# Side-chain swaps in a minibinder against phage baseplate assembly protein V

The site on phage baseplate assembly protein V, from Pseudomonadota, poses a mixed chemical problem. Its strands present arginines, hydrophobic side chains and open backbone, while a nearby loop offers an aspartate and a methionine. A binder has to meet charged, polar and greasy surfaces at close quarters, here with a helical chain of 68 residues.

The target sequence: MTITPDTLTLEAADWGRGGAVRLGTVTDFDAQRCRARVRIAGEGETSVRTGWLPWATWAAGHLRVWQAPAIGEQCLVLAPSGDMAQAVALPAVFQQQRPGFAAPSDKPEHTLLAWDDGGYIRYERDTHRLILHASCVVRIEGDLLVTGDVYAGGVSLRKHRHTGVRRGDSTSDGPTGGEAPACQ

The starting binder: GLVADLDNPLASLSQAMRALRRGRVSVDEARRFVRYVAANINNEDKEHLEEVAAYSDEQLRLHASLYN

Folding the sequences together gives this model.
Amino acid sequence: MTITPDTLTLEAADWGRGGAVRLGTVTDFDAQRCRARVRIAGEGETSVRTGWLPWATWAAGHLRVWQAPAIGEQCLVLAPSGDMAQAVALPAVFQQQRPGFAAPSDKPEHTLLAWDDGGYIRYERDTHRLILHASCVVRIEGDLLVTGDVYAGGVSLRKHRHTGVRRGDSTSDGPTGGEAPACQ
Amino acid sequence: GLVADLDNPLASLSQAMRALRRGRVSVDEARRFVRYVAANINNEDKEHLEEVAAYSDEQLRLHASLYN
């Protein structure tokens, strides 16, 4: 029945009216304007790219999250009413087959922020650990209040002792010396 | 036909892409219009419009399919 297929074809075409949400891959980023261009249709030499789209963030008010994309990162393009002139790009979707863009963990009990220089912040619900791993240094500006102990190089802040000293009836002066570590 | 708004190049591009998608203009007409707008603006949209004007017929139709 030719009427039925033609009718269904026309109605299906209306459902594809410019697709409000598409996957894409970041091809360019302008950090000064916080805008990205995204390849969103076709493959290889027949692919097409958006213009410069606002790069969305998780918060843009009292908290402002700055998270620039990598070239090659997979994202979403949201086009209100199918209008690409109003589109925005939204981070992000892991690419498990692509080195450098795959998820940084396969453990659902971990929450992890990982950077490509090897730095990371990880909470492990299974071992109850919060881990801060910096490739160089963890810098804290402000006071640090610790309810428990601090161990530095295996030495307890609360429990360490000094050898080779004589007990007196006064307290020592404050410490002197010590240079901050250099980053490599 | 198509009417250029050089103060709003993305609206001009949208107009051409919708017209092409809806069969109101040919690929050649859409390309010529986009090329005209790109040639007469001097902002960041120029690069994108020049790229669109240089698309193959297949790419231009694919690009137009992104517009409602």

Every structure and outcome here is computed, and none has been checked by experiment. Each candidate is compared with its parent, the best design up to that point.

1. The first candidate changes binder histidine 48 to tyrosine and serine 56 to threonine. His48, in helix 3, rests against target Thr50 and Gly51 and hydrogen-bonds to the Gly51 backbone, while Ser56 has no lasting contact. With these swaps, interaction with the target is predicted to be essentially unaffected. Tyr48 reproduces the histidine's contacts and Thr56 stays out of the interface, so one polar ring seems to stand in for another. The starting design remains the parent.

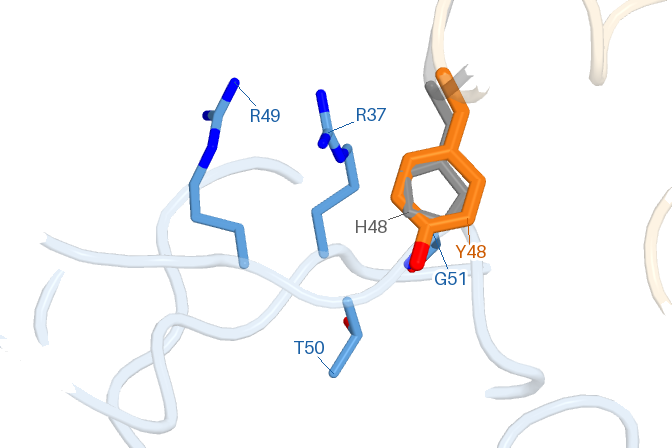
Binder histidine 48 to tyrosine beside target Arg49, Thr50 and Gly51, with the old side chain gray, the new one orange and target residues blue. Only one of the repeated predictions is pictured each time, with dashes for its possible hydrogen bonds; the text counts only contacts that most of the models share.

2. Histidine 48 to tyrosine now comes with histidine 63 to leucine. Binder His63, in helix 4, lies against target Val48. The pair makes for a better predicted binder, and both swaps are carried forward. Tyr48 still covers target Thr50 and Gly51 but hydrogen-bonds to the Arg49 backbone, and Leu63 keeps the Val48 contact. Leucine is a natural partner for valine, which may explain the gain, although neither swap is tested alone.

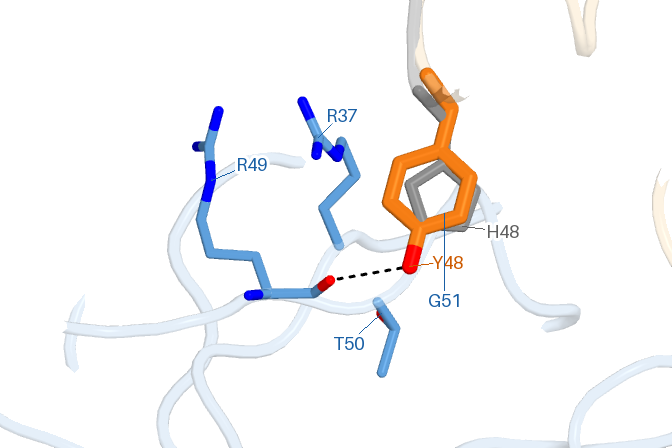
Binder histidine 48 to tyrosine, with target Arg37, Arg49, Thr50 and Gly51.

3. Next, binder arginine 18 goes to leucine and glutamate 58 to leucine. Arg18, in helix 1, forms a salt bridge with target Asp83, and Glu58, in helix 4, only grazes target Thr46. This candidate shows poorer predicted binding and is dropped. Leu58 settles against Thr46, but Leu18 finds no stable partner. The new hydrophobic contact probably fails to repay the lost polar one, though either swap could be responsible.

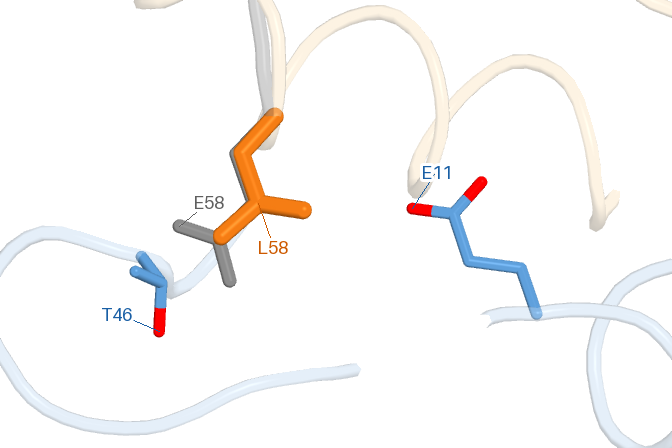
Binder glutamate 58 to leucine near target Glu11 and Thr46, with the old binder laid onto the new pose.

4. This candidate changes tyrosine 55 to asparagine and glutamine 59 to lysine. Binder Tyr55, in the loop before helix 4, leans on target Val48 and hydrogen-bonds to the Arg49 backbone. Binder Gln59 hydrogen-bonds to the backbone of target Glu45 and Ser47 and touches Thr46 and Val48. Relative to the parent, this is predicted to be a far poorer binder, and it is discarded. It cannot be placed reliably on the target, so there are no new contacts to read. Both original residues grip the same strand, and losing either might be enough.

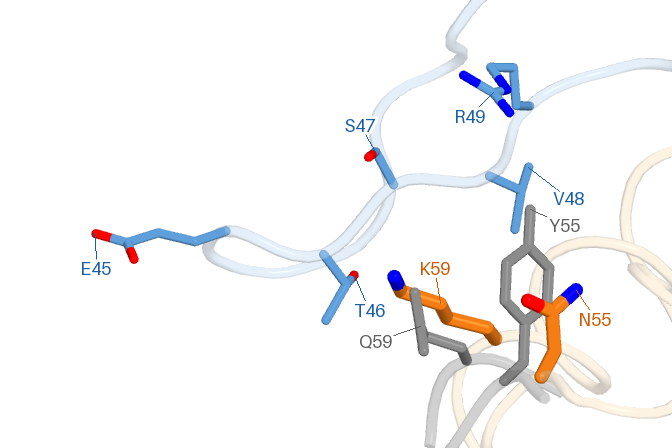
Binder glutamine 59 to lysine and tyrosine 55 to asparagine, along target Glu45 to Arg49.

5. Here glutamate 47 goes to serine and glutamine 59 to leucine. In this parent, binder Glu47 has no persistent contact, while Gln59 bonds to the target strand's backbone. When these swaps go in, predicted affinity falls steeply, and the parent stays. No dependable binding geometry emerges. Leucine is close to glutamine in size but its side chain cannot hydrogen-bond, which makes position 59 the likelier cause.

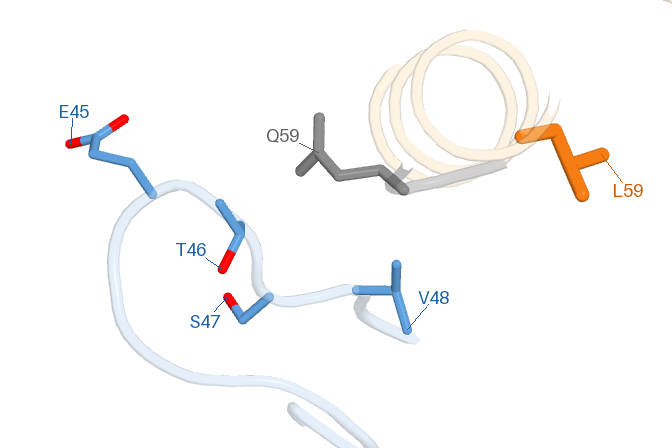
Binder glutamine 59 to leucine beside target Glu45 to Val48, with the variant laid onto the earlier design's pose.

6. The swaps are leucine 10 to isoleucine and leucine 62 to aspartate. Binder Leu10, in helix 1, touches target Ala85, and Leu62, in helix 4, sits against target Ala41 and Val48. Interaction with the target is predicted to be about the same, so neither is kept. Ile10 still meets Ala85, and Asp62 retains Ala41 but loses Val48. New hydrogen bonds elsewhere, including binder Ser65 to target Arg22, may compensate.

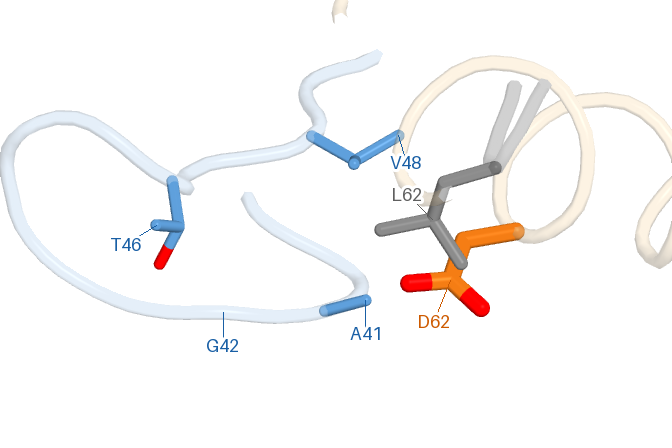
Binder leucine 62 to aspartate, among target Ala41, Gly42, Thr46 and Val48.

7. Glutamine 59 to phenylalanine is tried alone, at the binder residue that bonds to the backbone of target Glu45 and Ser47. It makes for a much worse predicted binder and is set aside. Again the complex has no trustworthy pose, and this time position 59 alone accounts for it. Lysine, leucine and phenylalanine all lack glutamine's amide, which can both donate and accept hydrogen bonds, and that is probably what the open backbone needs.

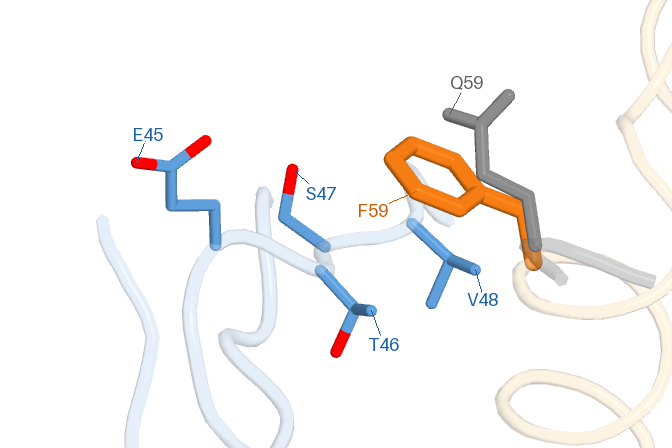
Binder glutamine 59 to phenylalanine, with target Glu45, Thr46, Ser47 and Val48.

8. Binder glutamate 51 goes to glutamine and tyrosine 67 to alanine. Glu51, in helix 3, forms salt bridges with target Arg37 and Arg49, and Tyr67, in the tail, lies on target Met84. The candidate shows weaker predicted binding and goes no further. Gln51 manages a hydrogen bond to Arg37, and Ala67 merely brushes target Gly82. The binder also shifts, parting its Arg18 from target Asp83. Lost charge and lost ring packing may both contribute.

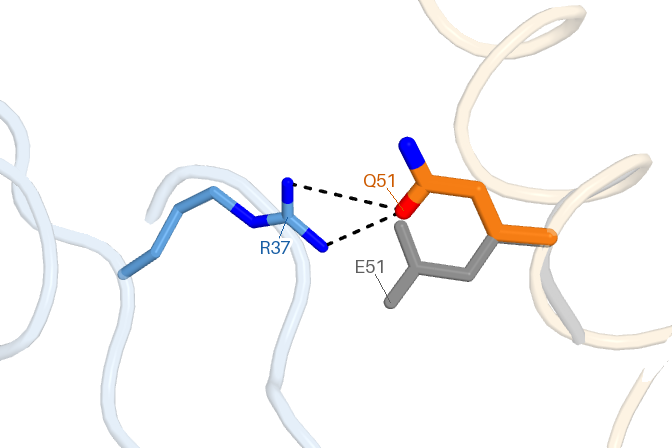
Binder glutamate 51 to glutamine near target Arg37, with the old binder laid onto the new pose.

9. The only swap is binder leucine 10 to glutamate, where the leucine contacts target Ala85. Relative to the parent, this is predicted to be a better binder, and it becomes the new parent. Glu10 hardly reaches Ala85, so its own contacts do not explain the gain. Helix 4 adjusts instead: binder Glu58 hydrogen-bonds to target Thr46, Leu62 trades target Ala41 for Gly42 and Thr46, and Gln59 lets go of target Glu45 and Thr46. The effect may be indirect.

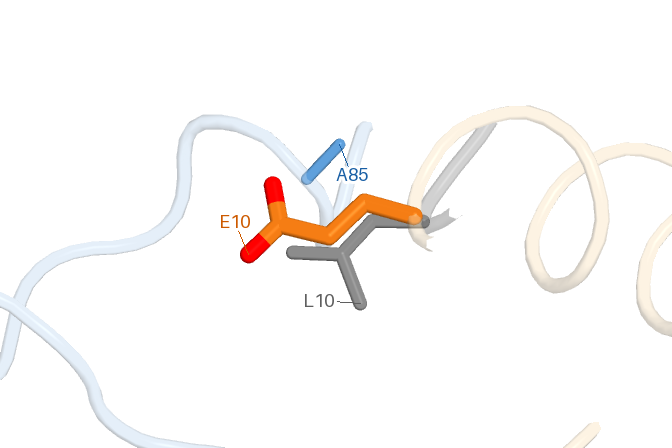
Binder leucine 10 to glutamate, next to target Ala85.

10. Binder arginine 22 goes to aspartate and asparagine 68 to proline. This arginine, in helix 1, makes no regular contact, while the terminal Asn68 touches target Gly82 and pairs with it backbone to backbone. With these swaps, predicted affinity drops sharply, and both are rejected. Pro68 still touches Gly82, but the hydrogen bond is gone, plausibly because proline has no backbone NH and restricts the chain. Binder Asp22 touches nothing steadily, yet the salt bridge from binder Arg18 to target Asp83 disappears, so the blame cannot be assigned.

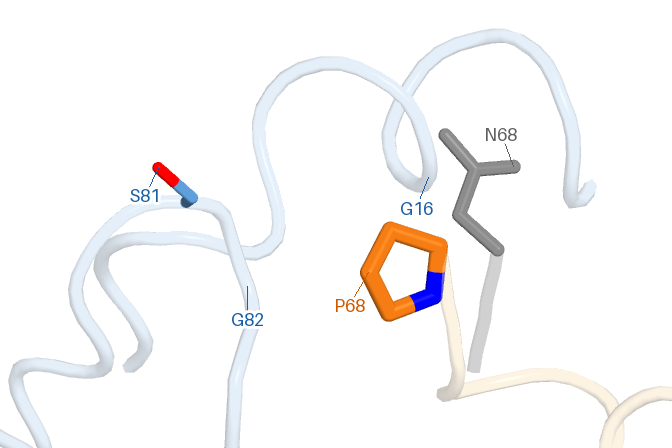
Binder asparagine 68 to proline near target Ser81 and Gly82, with the old binder laid onto the new pose.

11. Glutamate 51 to glutamine returns by itself, at the binder residue bridging target Arg37 and Arg49. Under this swap, interaction with the target is predicted to be disfavoured, and the glutamate stays. Gln51 keeps only a hydrogen bond to Arg37. The two side chains have nearly the same shape, so the negative charge is very likely what counts.

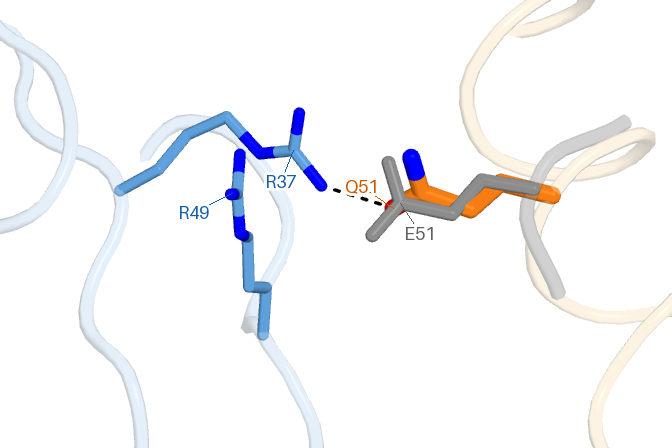
Binder glutamate 51 to glutamine, facing target Arg37 and Arg49.

12. Binder tyrosine 55 goes to arginine, replacing the residue that covers target Val48 and bonds to the Arg49 backbone. This makes for a far worse predicted binder, and the parent is unchanged. The binder's position on the target becomes uncertain. Arginine would bring positive charge near target arginines and, like the earlier asparagine, it probably cannot replace an aromatic ring against the valine.

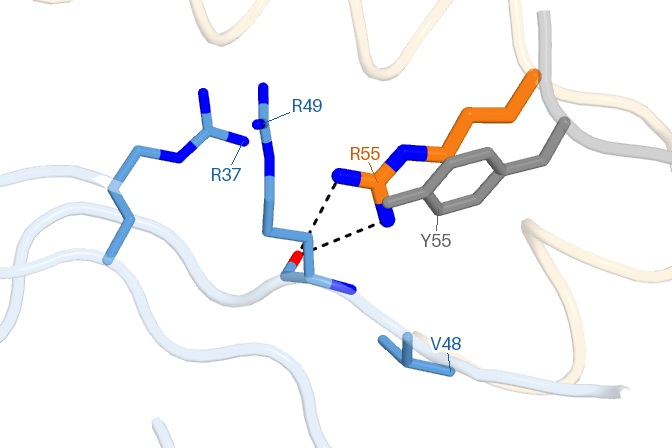
Binder tyrosine 55 to arginine, with target Arg37, Val48 and Arg49.

13. Glutamate 51 to arginine reverses the binder charge that pairs with target Arg37 and Arg49. The candidate shows much poorer predicted binding and is not kept. Arg51 sits close to both arginines, and a new salt bridge from binder Glu47 to Arg37 does not rescue it. The order of glutamate, then glutamine, then arginine fits a progression from attraction through neutrality to repulsion.

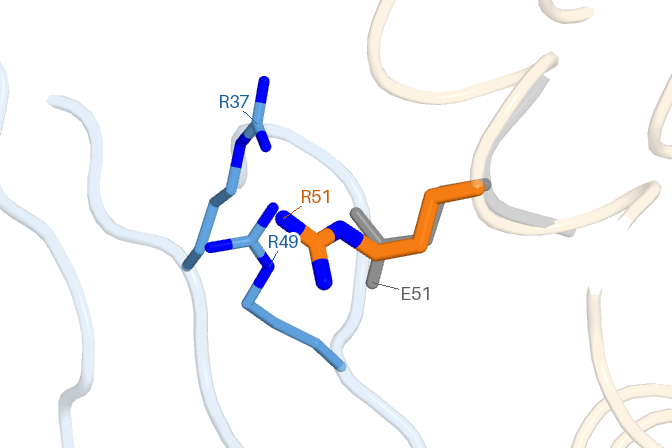
Binder glutamate 51 to arginine, close to target Arg37 and Arg49.

14. The swaps are leucine 62 to phenylalanine and asparagine 68 to glutamine. Binder Leu62 now contacts target Gly42, Thr46, Ser47 and Val48, and Asn68 holds target Gly82. The result is predicted to be roughly equivalent to the parent, which stays. Phe62 extends to target Ile40 and Ala41, while Gln68 preserves the Gly82 bond and adds one to the backbone of target Gly18. Both positions appear to have spare room, but filling it brings no evident benefit.

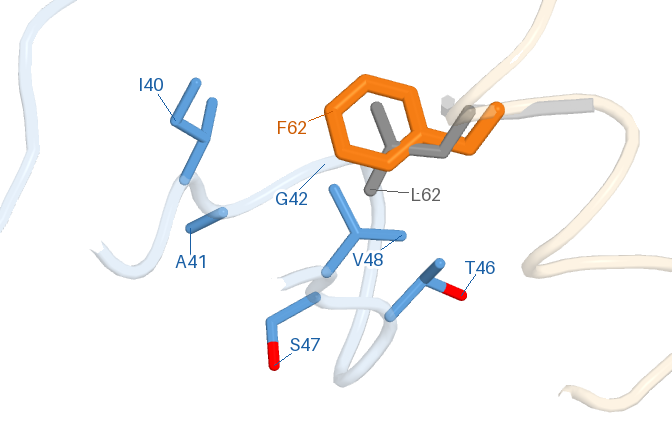
Binder leucine 62 to phenylalanine, among target Ile40 to Gly42 and Thr46 to Val48.

15. Binder arginine 35 goes to glutamate and asparagine 68 to threonine. Arg35, in helix 2, has no stable contact, and Asn68 lies against target Gly82, bonded through its backbone. With this pair in place, predicted affinity rises, and both are carried forward. Thr68 keeps the backbone bond, and Glu35 stays clear of the target. Binder Ser14 now hydrogen-bonds to target Asp83, while binder Arg18 exchanges its salt bridge for bonds to the backbone of target Ser81 and Gly82. That rearrangement, or a more negative binder facing an arginine-rich site, could help, but the swaps are not separated.

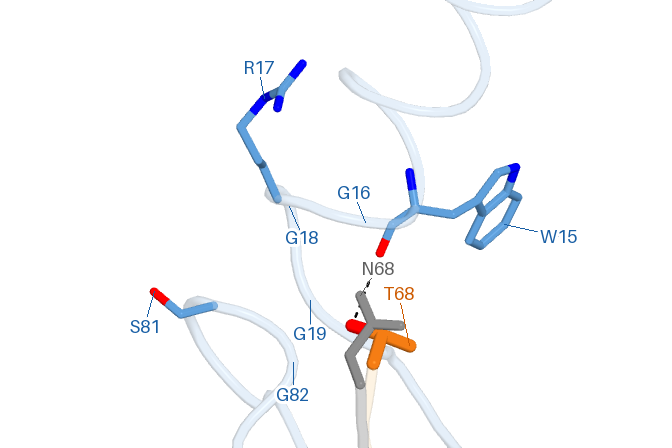
Binder asparagine 68 to threonine, with target Trp15 to Gly19, Ser81 and Gly82.

16. Leucine 62 goes to serine and leucine 66 to phenylalanine, both in binder helix 4. Leu62 rests on target Gly42 and Thr46 to Val48, and Leu66 on target Arg22, Ile40 and Met84. Interaction with the target is predicted to be strongly disfavoured, and the swaps are dropped. Ser62 only skims target Ala41 and Val48, while Phe66 keeps the leucine's partners and adds Ala41. Hydrogen bonds from binder Arg18 and Glu58 are also lost. Since aspartate was tolerated at 62 in another pairing, polarity alone is an unlikely explanation. Serine's small size, crowding by Phe66, or both may unseat the helix.

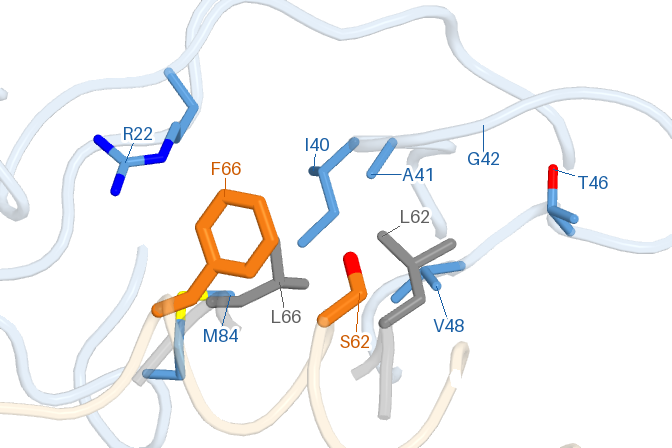
Binder leucine 62 to serine and leucine 66 to phenylalanine, with target Arg22, Ile40, Ala41, Val48 and Met84.

The best design overall is candidate 15, predicted to bind far better than the start and with a confidently modelled interface. It carries leucine 10 to glutamate, arginine 35 to glutamate, histidine 48 to tyrosine, histidine 63 to leucine and asparagine 68 to threonine.

Its sequence: GLVADLDNPEASLSQAMRALRRGRVSVDEARRFVEYVAANINNEDKEYLEEVAAYSDEQLRLLASLYT

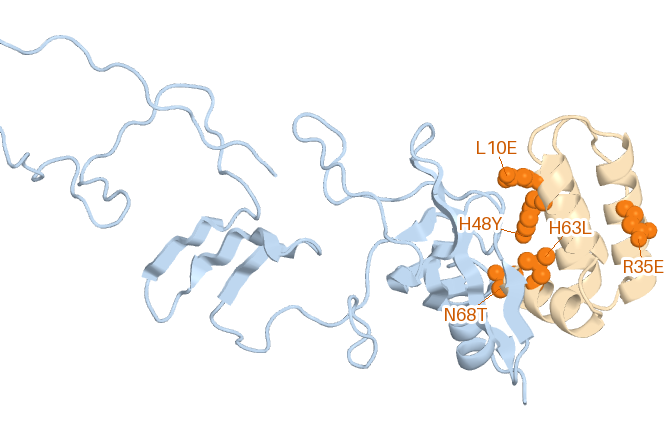
The whole final complex, with the target pale blue, the binder pale orange and the side chains that differ from the start as orange spheres.

The predictions favour a binder anchored on the target strand around Val48. The clearest preferences are for an amide at binder position 59 to meet the backbone, tyrosine at 55 to cover Val48 and bond to the Arg49 backbone, and a negative charge at 51 facing target Arg37 and Arg49. Around this core, with less certainty because the swaps came in pairs, they favour binder Tyr48 over target Thr50 and Gly51, and leucines at 62, 63 and 66 on the surface around target Val48 and Ile40.

At the target loop from Ser81 to Met84, the favoured binder has polar Ser14 and Arg18, an aromatic ring at 67, and a residue at 68 that can pair with the Gly82 backbone. Glutamate at binder position 10, and possibly at 35, is favoured despite little or no direct contact. The predictions argue against positive charge at 51 or 55 and against giving up the amide at 59. More tentatively, they also disfavour proline at the tail and serine at 62 combined with a bulky ring at 66.